User: The target is a GIY-YIG domain-containing protein from Pseudomonadota: MEQHTIILNWEGPFTLEEVLENKQKSNGLYIITGKGKYERDLDIQYCGITEGSFYNRLKNHHKASLVTREQEIWLAKAEYPAEATRTFLEKAESIIVYFWQPNLNDRKKVYPPTPITLVNKWYKTDGSPRLRQHPIMKNLADVLCWDGEMWRTGNLSVYDN

The starting design is an 86-residue minibinder: MILLSVEANGSTLEIYEDETQFEVALALKIFFKDNGWKAEETIEYVKELAEKQSKEIRKFLPPVIKLLEVLYGDDDDGGFFFFRRR

Predicted structure:
Amino acid sequence: MEQHTIILNWEGPFTLEEVLENKQKSNGLYIITGKGKYERDLDIQYCGITEGSFYNRLKNHHKASLVTREQEIWLAKAEYPAEATRTFLEKAESIIVYFWQPNLNDRKKVYPPTPITLVNKWYKTDGSPRLRQHPIMKNLADVLCWDGEMWRTGNLSVYDN
Amino acid sequence: MILLSVEANGSTLEIYEDETQFEVALALKIFFKDNGWKAEETIEYVKELAEKQSKEIRKFLPPVIKLLEVLYGDDDDGGFFFFRRR
């Protein structure tokens, strides 16, 4: 039975300005969180990928412009597999979009992906591990396993609070 | 169907073909930790075991080994629970 295991190192939250000031970061996934114009609740709004720089992907991003309040950006790079090919990034995007249903994603929301284990490791913008659960992390569990029939979620650590 | 079996101190853990790689890694960690093995011993054993397996099992196990490394990097156990996504 073919399975995929994906381990992502998430760094955030960034403002869009902070992302645009750092042209070096590239080749991974991003999540845009926040509120649209009339929304009351903070939510995951969009998940995307880039093989190039996050700067180029986000500098004129139409979906980002729809997140007008409390906008924050999270950036991820693959820890495993070590090679972040487009196919690999697309698989990670698919499980994230299907499971978390970001408001502004139009595709990949109806049919579940192939079996995947996704591990998310959460870091502050200075590269240190997060010890307290950020509000967005409660919606993005550390571990998400899809076996084709059942989802399992959980955390690698017990977070403070 | 049993994918492979491992043994320690007279105890046996059977691993089934339909388990996710994360579940397998977690089961291996718990099994060997309960039998007194340290992280490095367990990871090396699984690497050596993998080399003796069929081609399909050898493909299955490298992600399991990486997940073991992740699991040993955290000393605390979180919680895992099941649900069907609609």

Where do they meet?

Advisor: Mostly on the target's strands. The binder's first and third helices lie against a surface that includes Thr5, Tyr80, Thr117, Val143 and Cys145, while its tail runs alongside target residues 149 to 155. All structures and binding effects here are computed and would need testing by experiment.

User: In the binder's tail strand, Arg84 hydrogen-bonds to the backbone of target Glu149. What does Arg84Asn do?

Advisor: It is predicted to be tolerated, ranking about level with the start, which remains the working design. Asn84 makes a backbone hydrogen bond with target Thr153 instead, so the arginine seems dispensable.

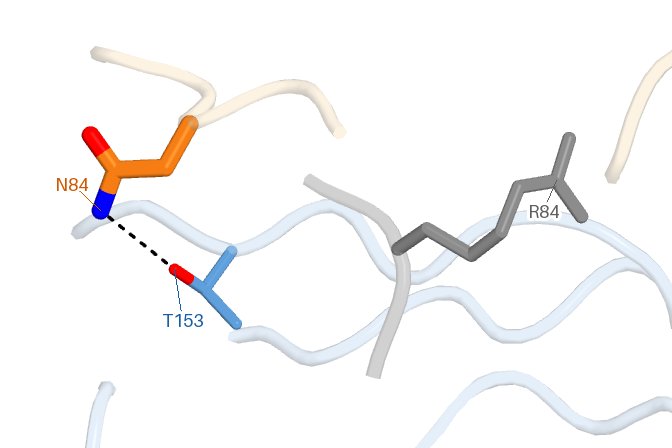
Arg84Asn near target Thr153, with the old side chain gray, the new one orange and target residues blue. In every panel, a dashed line is a polar contact in that particular model; the text counts only contacts that most of the models share.

User: Binder loop residue Asp76 only grazes target Leu156, Ser157 and Val158. What about Asp76Asn?

Advisor: The ranking hardly moves, and Asp76 stays. Asparagine still brushes target Leu156 and Ser157, so charge probably matters little here.

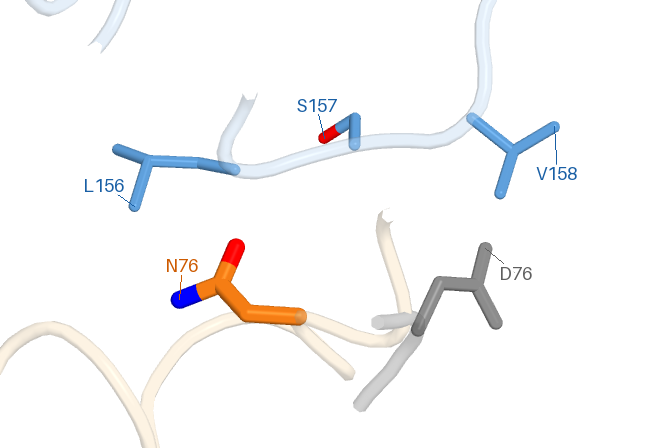
Asp76Asn with target Leu156, Ser157 and Val158.

User: In the binder's first helix, Gln21 hydrogen-bonds to target Thr5, packs against Gln3 and makes a backbone hydrogen bond with it. And Gln21Val?

Advisor: That mutant ranks far worse, with no reliable placement on the target. Short, branched valine probably cannot match glutamine's reach.

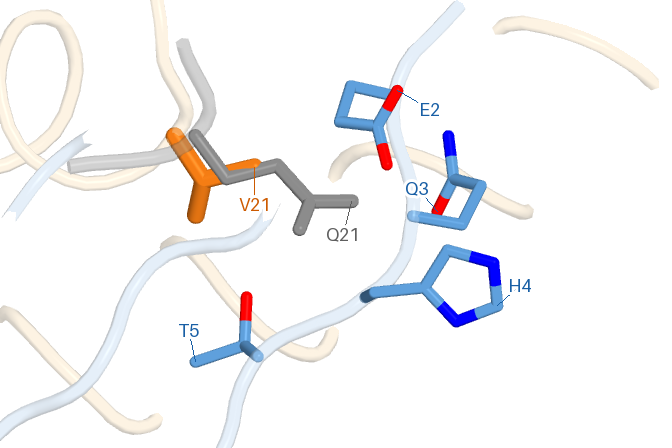
Gln21Val with target Glu2, Gln3, His4 and Thr5.

User: Phe60Met/Lys66Arg changes the binder's third helix. Phe60 skims target Gln3, while Lys66 lies against target Ile7, Glu79 and Tyr80, forming a salt bridge with Glu79.

Advisor: The pair scores below the working design, and its docking is uncertain. Arginine keeps the charge, so its bulkier tip may fit poorly, but Phe60Met could equally be responsible.

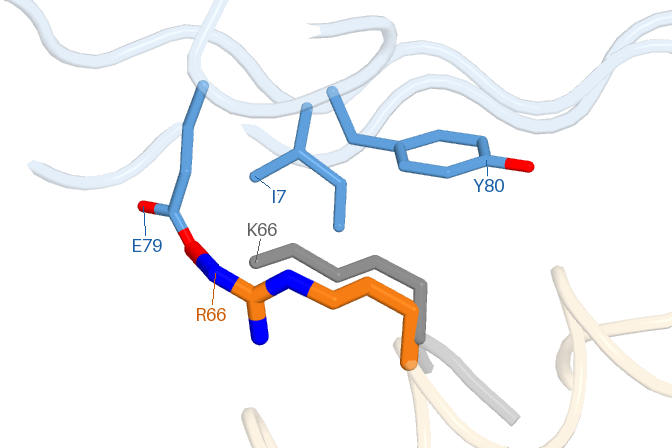
Lys66Arg with target Ile7, Glu79 and Tyr80.

User: Phe22, in the binder's first helix, rests on target Thr117, Val143 and Cys145. How does Phe22Leu fare?

Advisor: The modelled interface improves, and this becomes the working design. Leu22 keeps target Val143 and Cys145 but gives up Thr117, and the binder's tail loses some contacts too. A smaller hydrophobic side chain may seat more comfortably, though the contacts alone do not explain the gain.

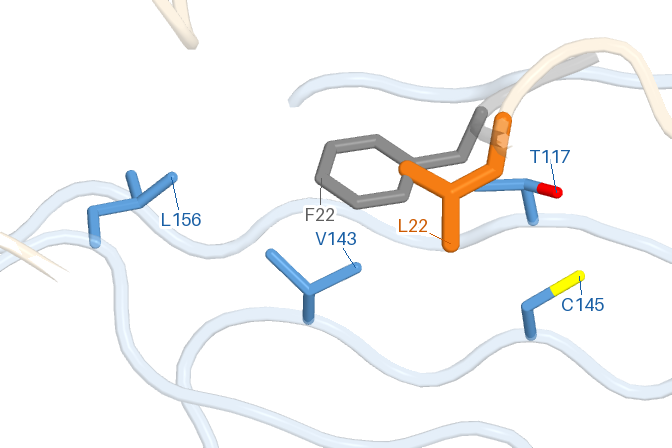
Phe22Leu with target Thr117, Val143, Cys145 and Leu156.

User: What about Glu56Asp/Lys66Leu in the third helix? Glu56 is in faint contact with target Met1, and Lys66 now packs just on target Tyr80.

Advisor: It is predicted to be very damaging, leaving no dependable pose. Leucine lacks lysine's length and charge, which could matter, but the two edits cannot be separated.

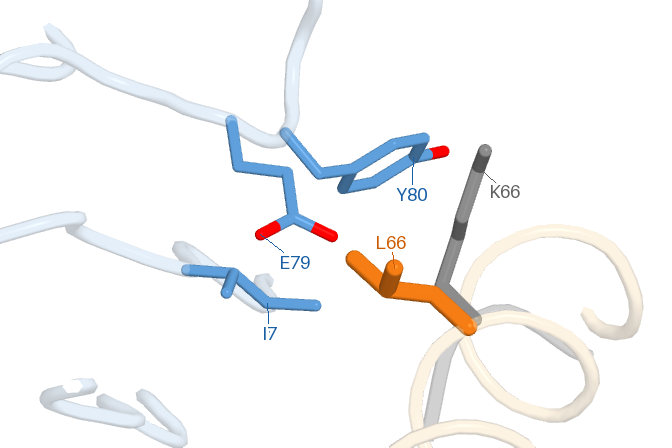
Lys66Leu, laid onto the earlier pose, with target Ile7, Glu79 and Tyr80.

User: And Lys66Glu alone, at that contact with target Tyr80?

Advisor: It ranks worse. Glu66 still lies against Tyr80 but brings a negative charge close to target Glu79, so repulsion is a likely cause.

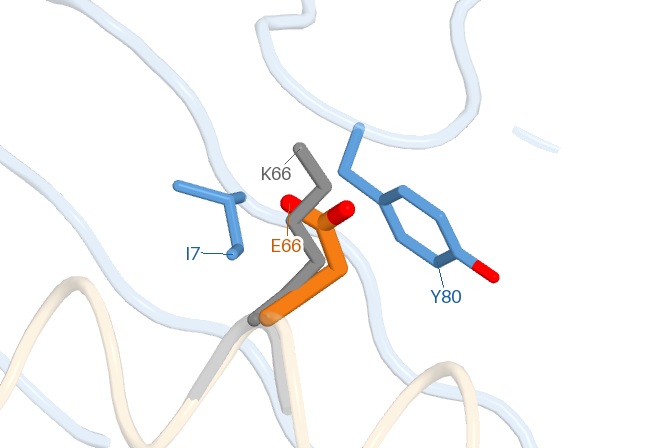
Lys66Glu with target Ile7 and Tyr80.

User: Its neighbour in the binder, Leu67, packs against target Thr5. What happens with Leu67Lys?

Advisor: The modelled interface deteriorates sharply, and the binder has no convincing position. Burying a charge where leucine sat would probably be costly.

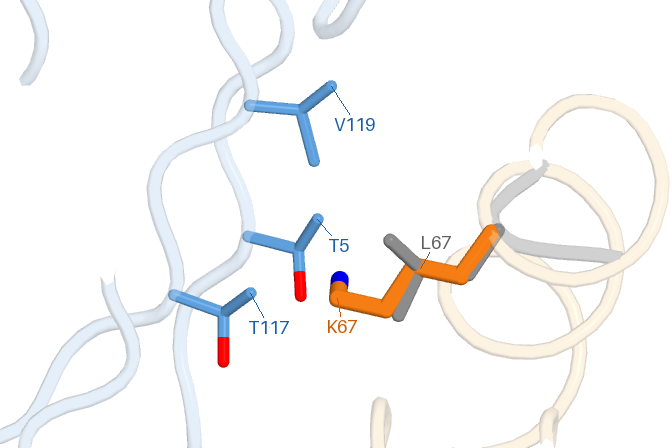
Leu67Lys, laid onto the earlier pose, with target Thr5, Thr117 and Val119.

User: In the tail, Arg84 now lies on target Met150. What does Arg84Leu do?

Advisor: It scores far above the working design and replaces it. Leu84 packs against both Met150 and Arg152 of the target, while binder Leu67 gains target Thr117 and binder Phe82 gains target Thr153. Leucine plausibly suits the methionine and the arginine's nonpolar stem. Asparagine made little difference on the starting design, which suggests that hydrophobic packing matters more than removing the charge.

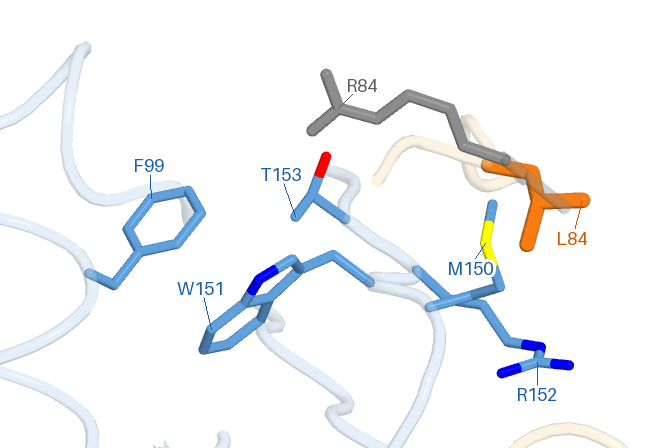
Arg84Leu with target Phe99, Met150, Trp151, Arg152 and Thr153.

User: How about Gln21Met/Phe82Tyr? Gln21 still contacts target Gln3 and Thr5, and Phe82, in the tail loop, packs on target Arg152 and Thr153.

Advisor: The pair is predicted to be advantageous, and both edits join the working design. Met21 loses the hydrogen bond to target Thr5, keeps its contacts with Gln3 and adds packing on His4. Tyr82 touches the same residues as phenylalanine did. Methionine's long, flexible chain may suit the target's first strand, but neither edit can be credited alone.

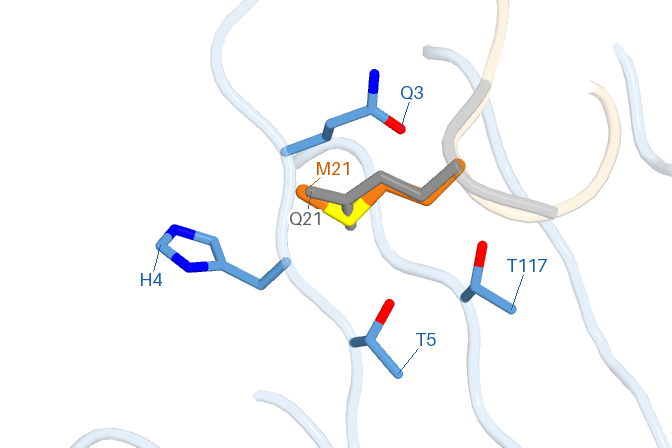
Gln21Met with target Gln3, His4, Thr5 and Thr117.

User: Binder loop residue Glu19 makes a backbone hydrogen bond with target Gln3, and Val70 in the third helix touches target Leu156. What of Glu19Leu/Val70Ile?

Advisor: This mutant ranks far worse, and its placement is unresolved. Leucine might disturb the loop, or isoleucine might crowd its site, and either could account for the drop.

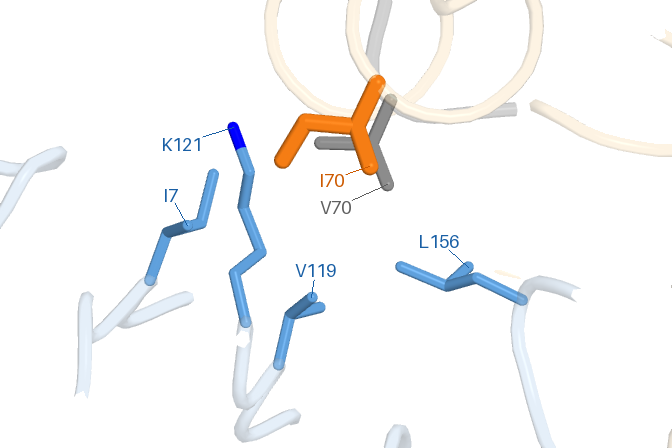
Val70Ile with target Ile7, Val119, Lys121 and Leu156.

User: Leu67 now packs on target Thr5 and Thr117. What does Leu67Ile give?

Advisor: It scores about the same, so leucine stays. Ile67 touches both threonines, as might be expected from a side chain of equal size and similar hydrophobicity.

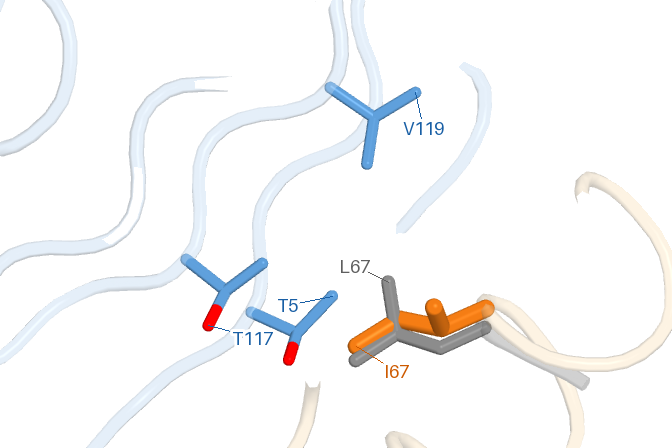
Leu67Ile with target Thr5, Thr117 and Val119.

User: And Leu67Phe, against those same threonines?

Advisor: The modelled interaction gets much weaker, and no trustworthy pose emerges. The ring is probably too large for the space, so being hydrophobic seems insufficient.

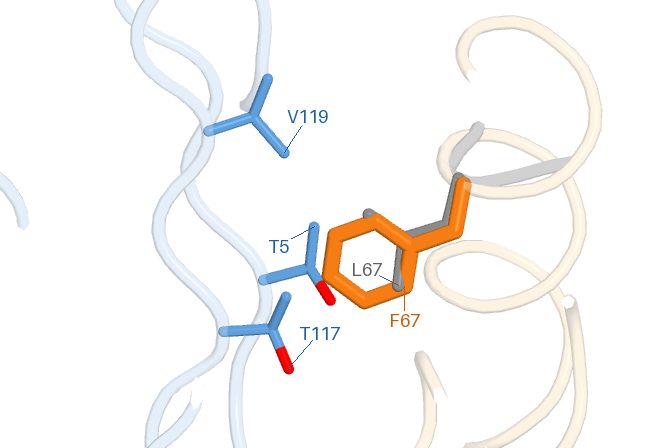
Leu67Phe, laid onto the earlier pose, with target Thr5, Thr117 and Val119.

User: Binder loop residue Asp18 just brushes target Met1, as Phe60 does target Gln3. What about Asp18Tyr/Phe60Thr?

Advisor: It scores far below the working design. Neither new residue holds a lasting target contact. Binder Glu19 also loses its hydrogen bond to target Gln3, and binder Met21 its packing on target His4. One or both edits may unsettle the way the binder presents these residues.

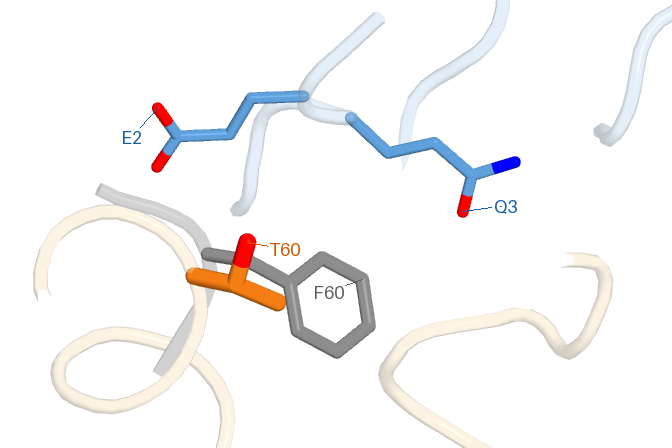
Phe60Thr with target Glu2 and Gln3.

User: Glu17, in the same binder loop, scarcely reaches target Met1. How does Glu17Leu rank?

Advisor: Far worse. Leu17 makes no persistent contact with the target, and losing so faint a touch does not explain the drop. An effect on the loop's shape is possible.

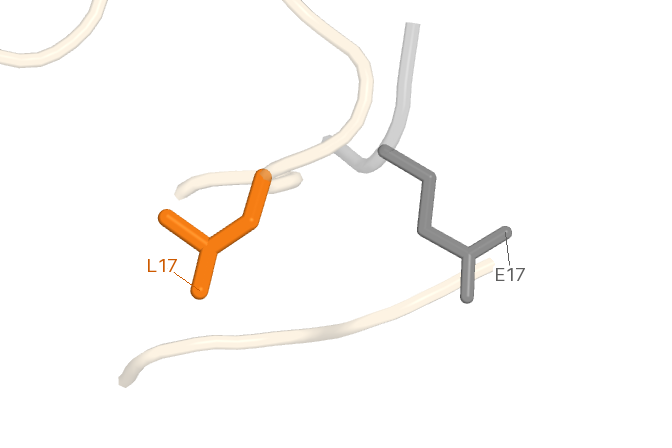
Glu17Leu, with no target residue near enough to draw.

User: Met21 packs against target Gln3 and His4, with a backbone hydrogen bond to Gln3. What does Met21Ser do?

Advisor: The modelled interface deteriorates greatly. Ser21 only grazes target Thr5, and binder Pro63 comes off target Tyr80. New hydrogen bonds from binder Asp74 to target Ser157 do not compensate. Taken with valine, this suggests that position 21 needs a long side chain.

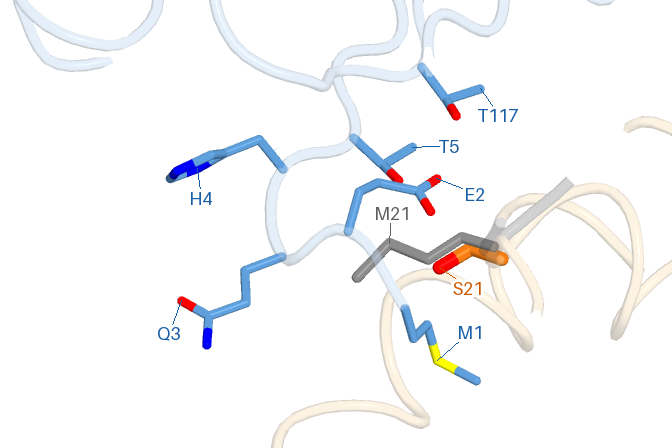
Met21Ser with target Met1, Glu2, Gln3, His4, Thr5 and Thr117.

User: What about Leu67Tyr, where leucine meets target Thr5 and Thr117?

Advisor: It is predicted to be highly damaging, with the docking left in doubt. As with phenylalanine, bulk is the likely problem, and a hydroxyl offers no rescue.

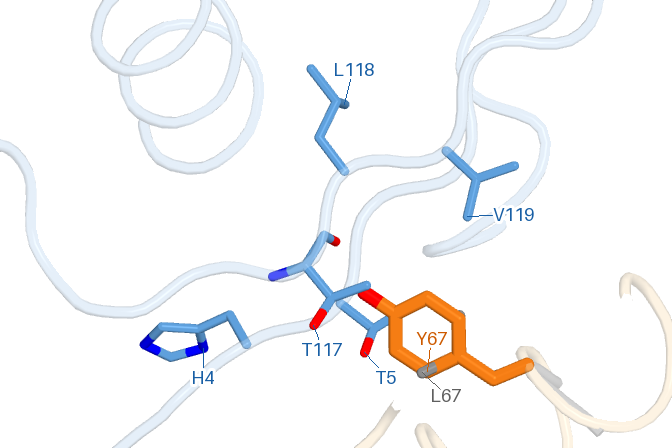
Leu67Tyr, laid onto the earlier pose, with target His4, Thr5, Thr117, Leu118 and Val119.

User: Lys66 still rests on target Tyr80. How does Lys66Glu fare on the current working design?

Advisor: It ranks far worse, a larger drop than before, and this time there is no credible pose. Repulsion from target Glu79 remains a plausible reason.

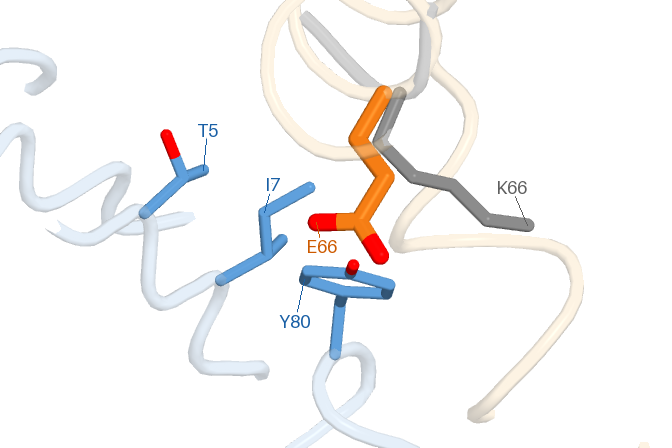
Lys66Glu, laid onto the earlier pose, with target Thr5, Ile7 and Tyr80.

User: Which design is best overall?

Advisor: The one carrying Gln21Met/Phe22Leu/Phe82Tyr/Arg84Leu. It ranks far better than the start, and its interface is predicted with confidence.

Its sequence is: MILLSVEANGSTLEIYEDETMLEVALALKIFFKDNGWKAEETIEYVKELAEKQSKEIRKFLPPVIKLLEVLYGDDDDGGFFYFLRR

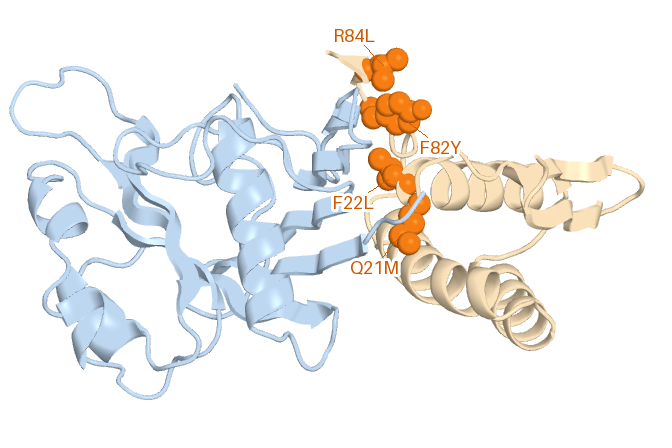
The final complex, with the target pale blue, the binder pale orange and the changed side chains as orange spheres.

User: So what does this target want from a binder?

Advisor: The predictions favor well-sized hydrophobic side chains against its strands. In the binder's first helix, that means a long residue such as methionine at 21, against target Gln3 and His4, and leucine at 22, on target Val143 and Cys145. In the third helix, they favor leucine or isoleucine at 67, against target Thr5 and Thr117, and lysine at 66, on target Tyr80. In the tail, the clearest predicted gain comes from leucine at 84, on target Met150 and Arg152.

The best model also has an aromatic ring at binder position 82, a salt bridge from binder Glu23 to target Arg152, and backbone pairing of binder Phe83 and Arg85 with target Thr153 and Trp151, though no mutant isolates their contributions.

The predictions disfavor short side chains at binder position 21, aromatic rings or lysine at 67, and a negative charge at 66. They also argue for caution in the binder loop from 17 to 19, where every mutant ranks far worse, although only Glu17Leu is tested alone.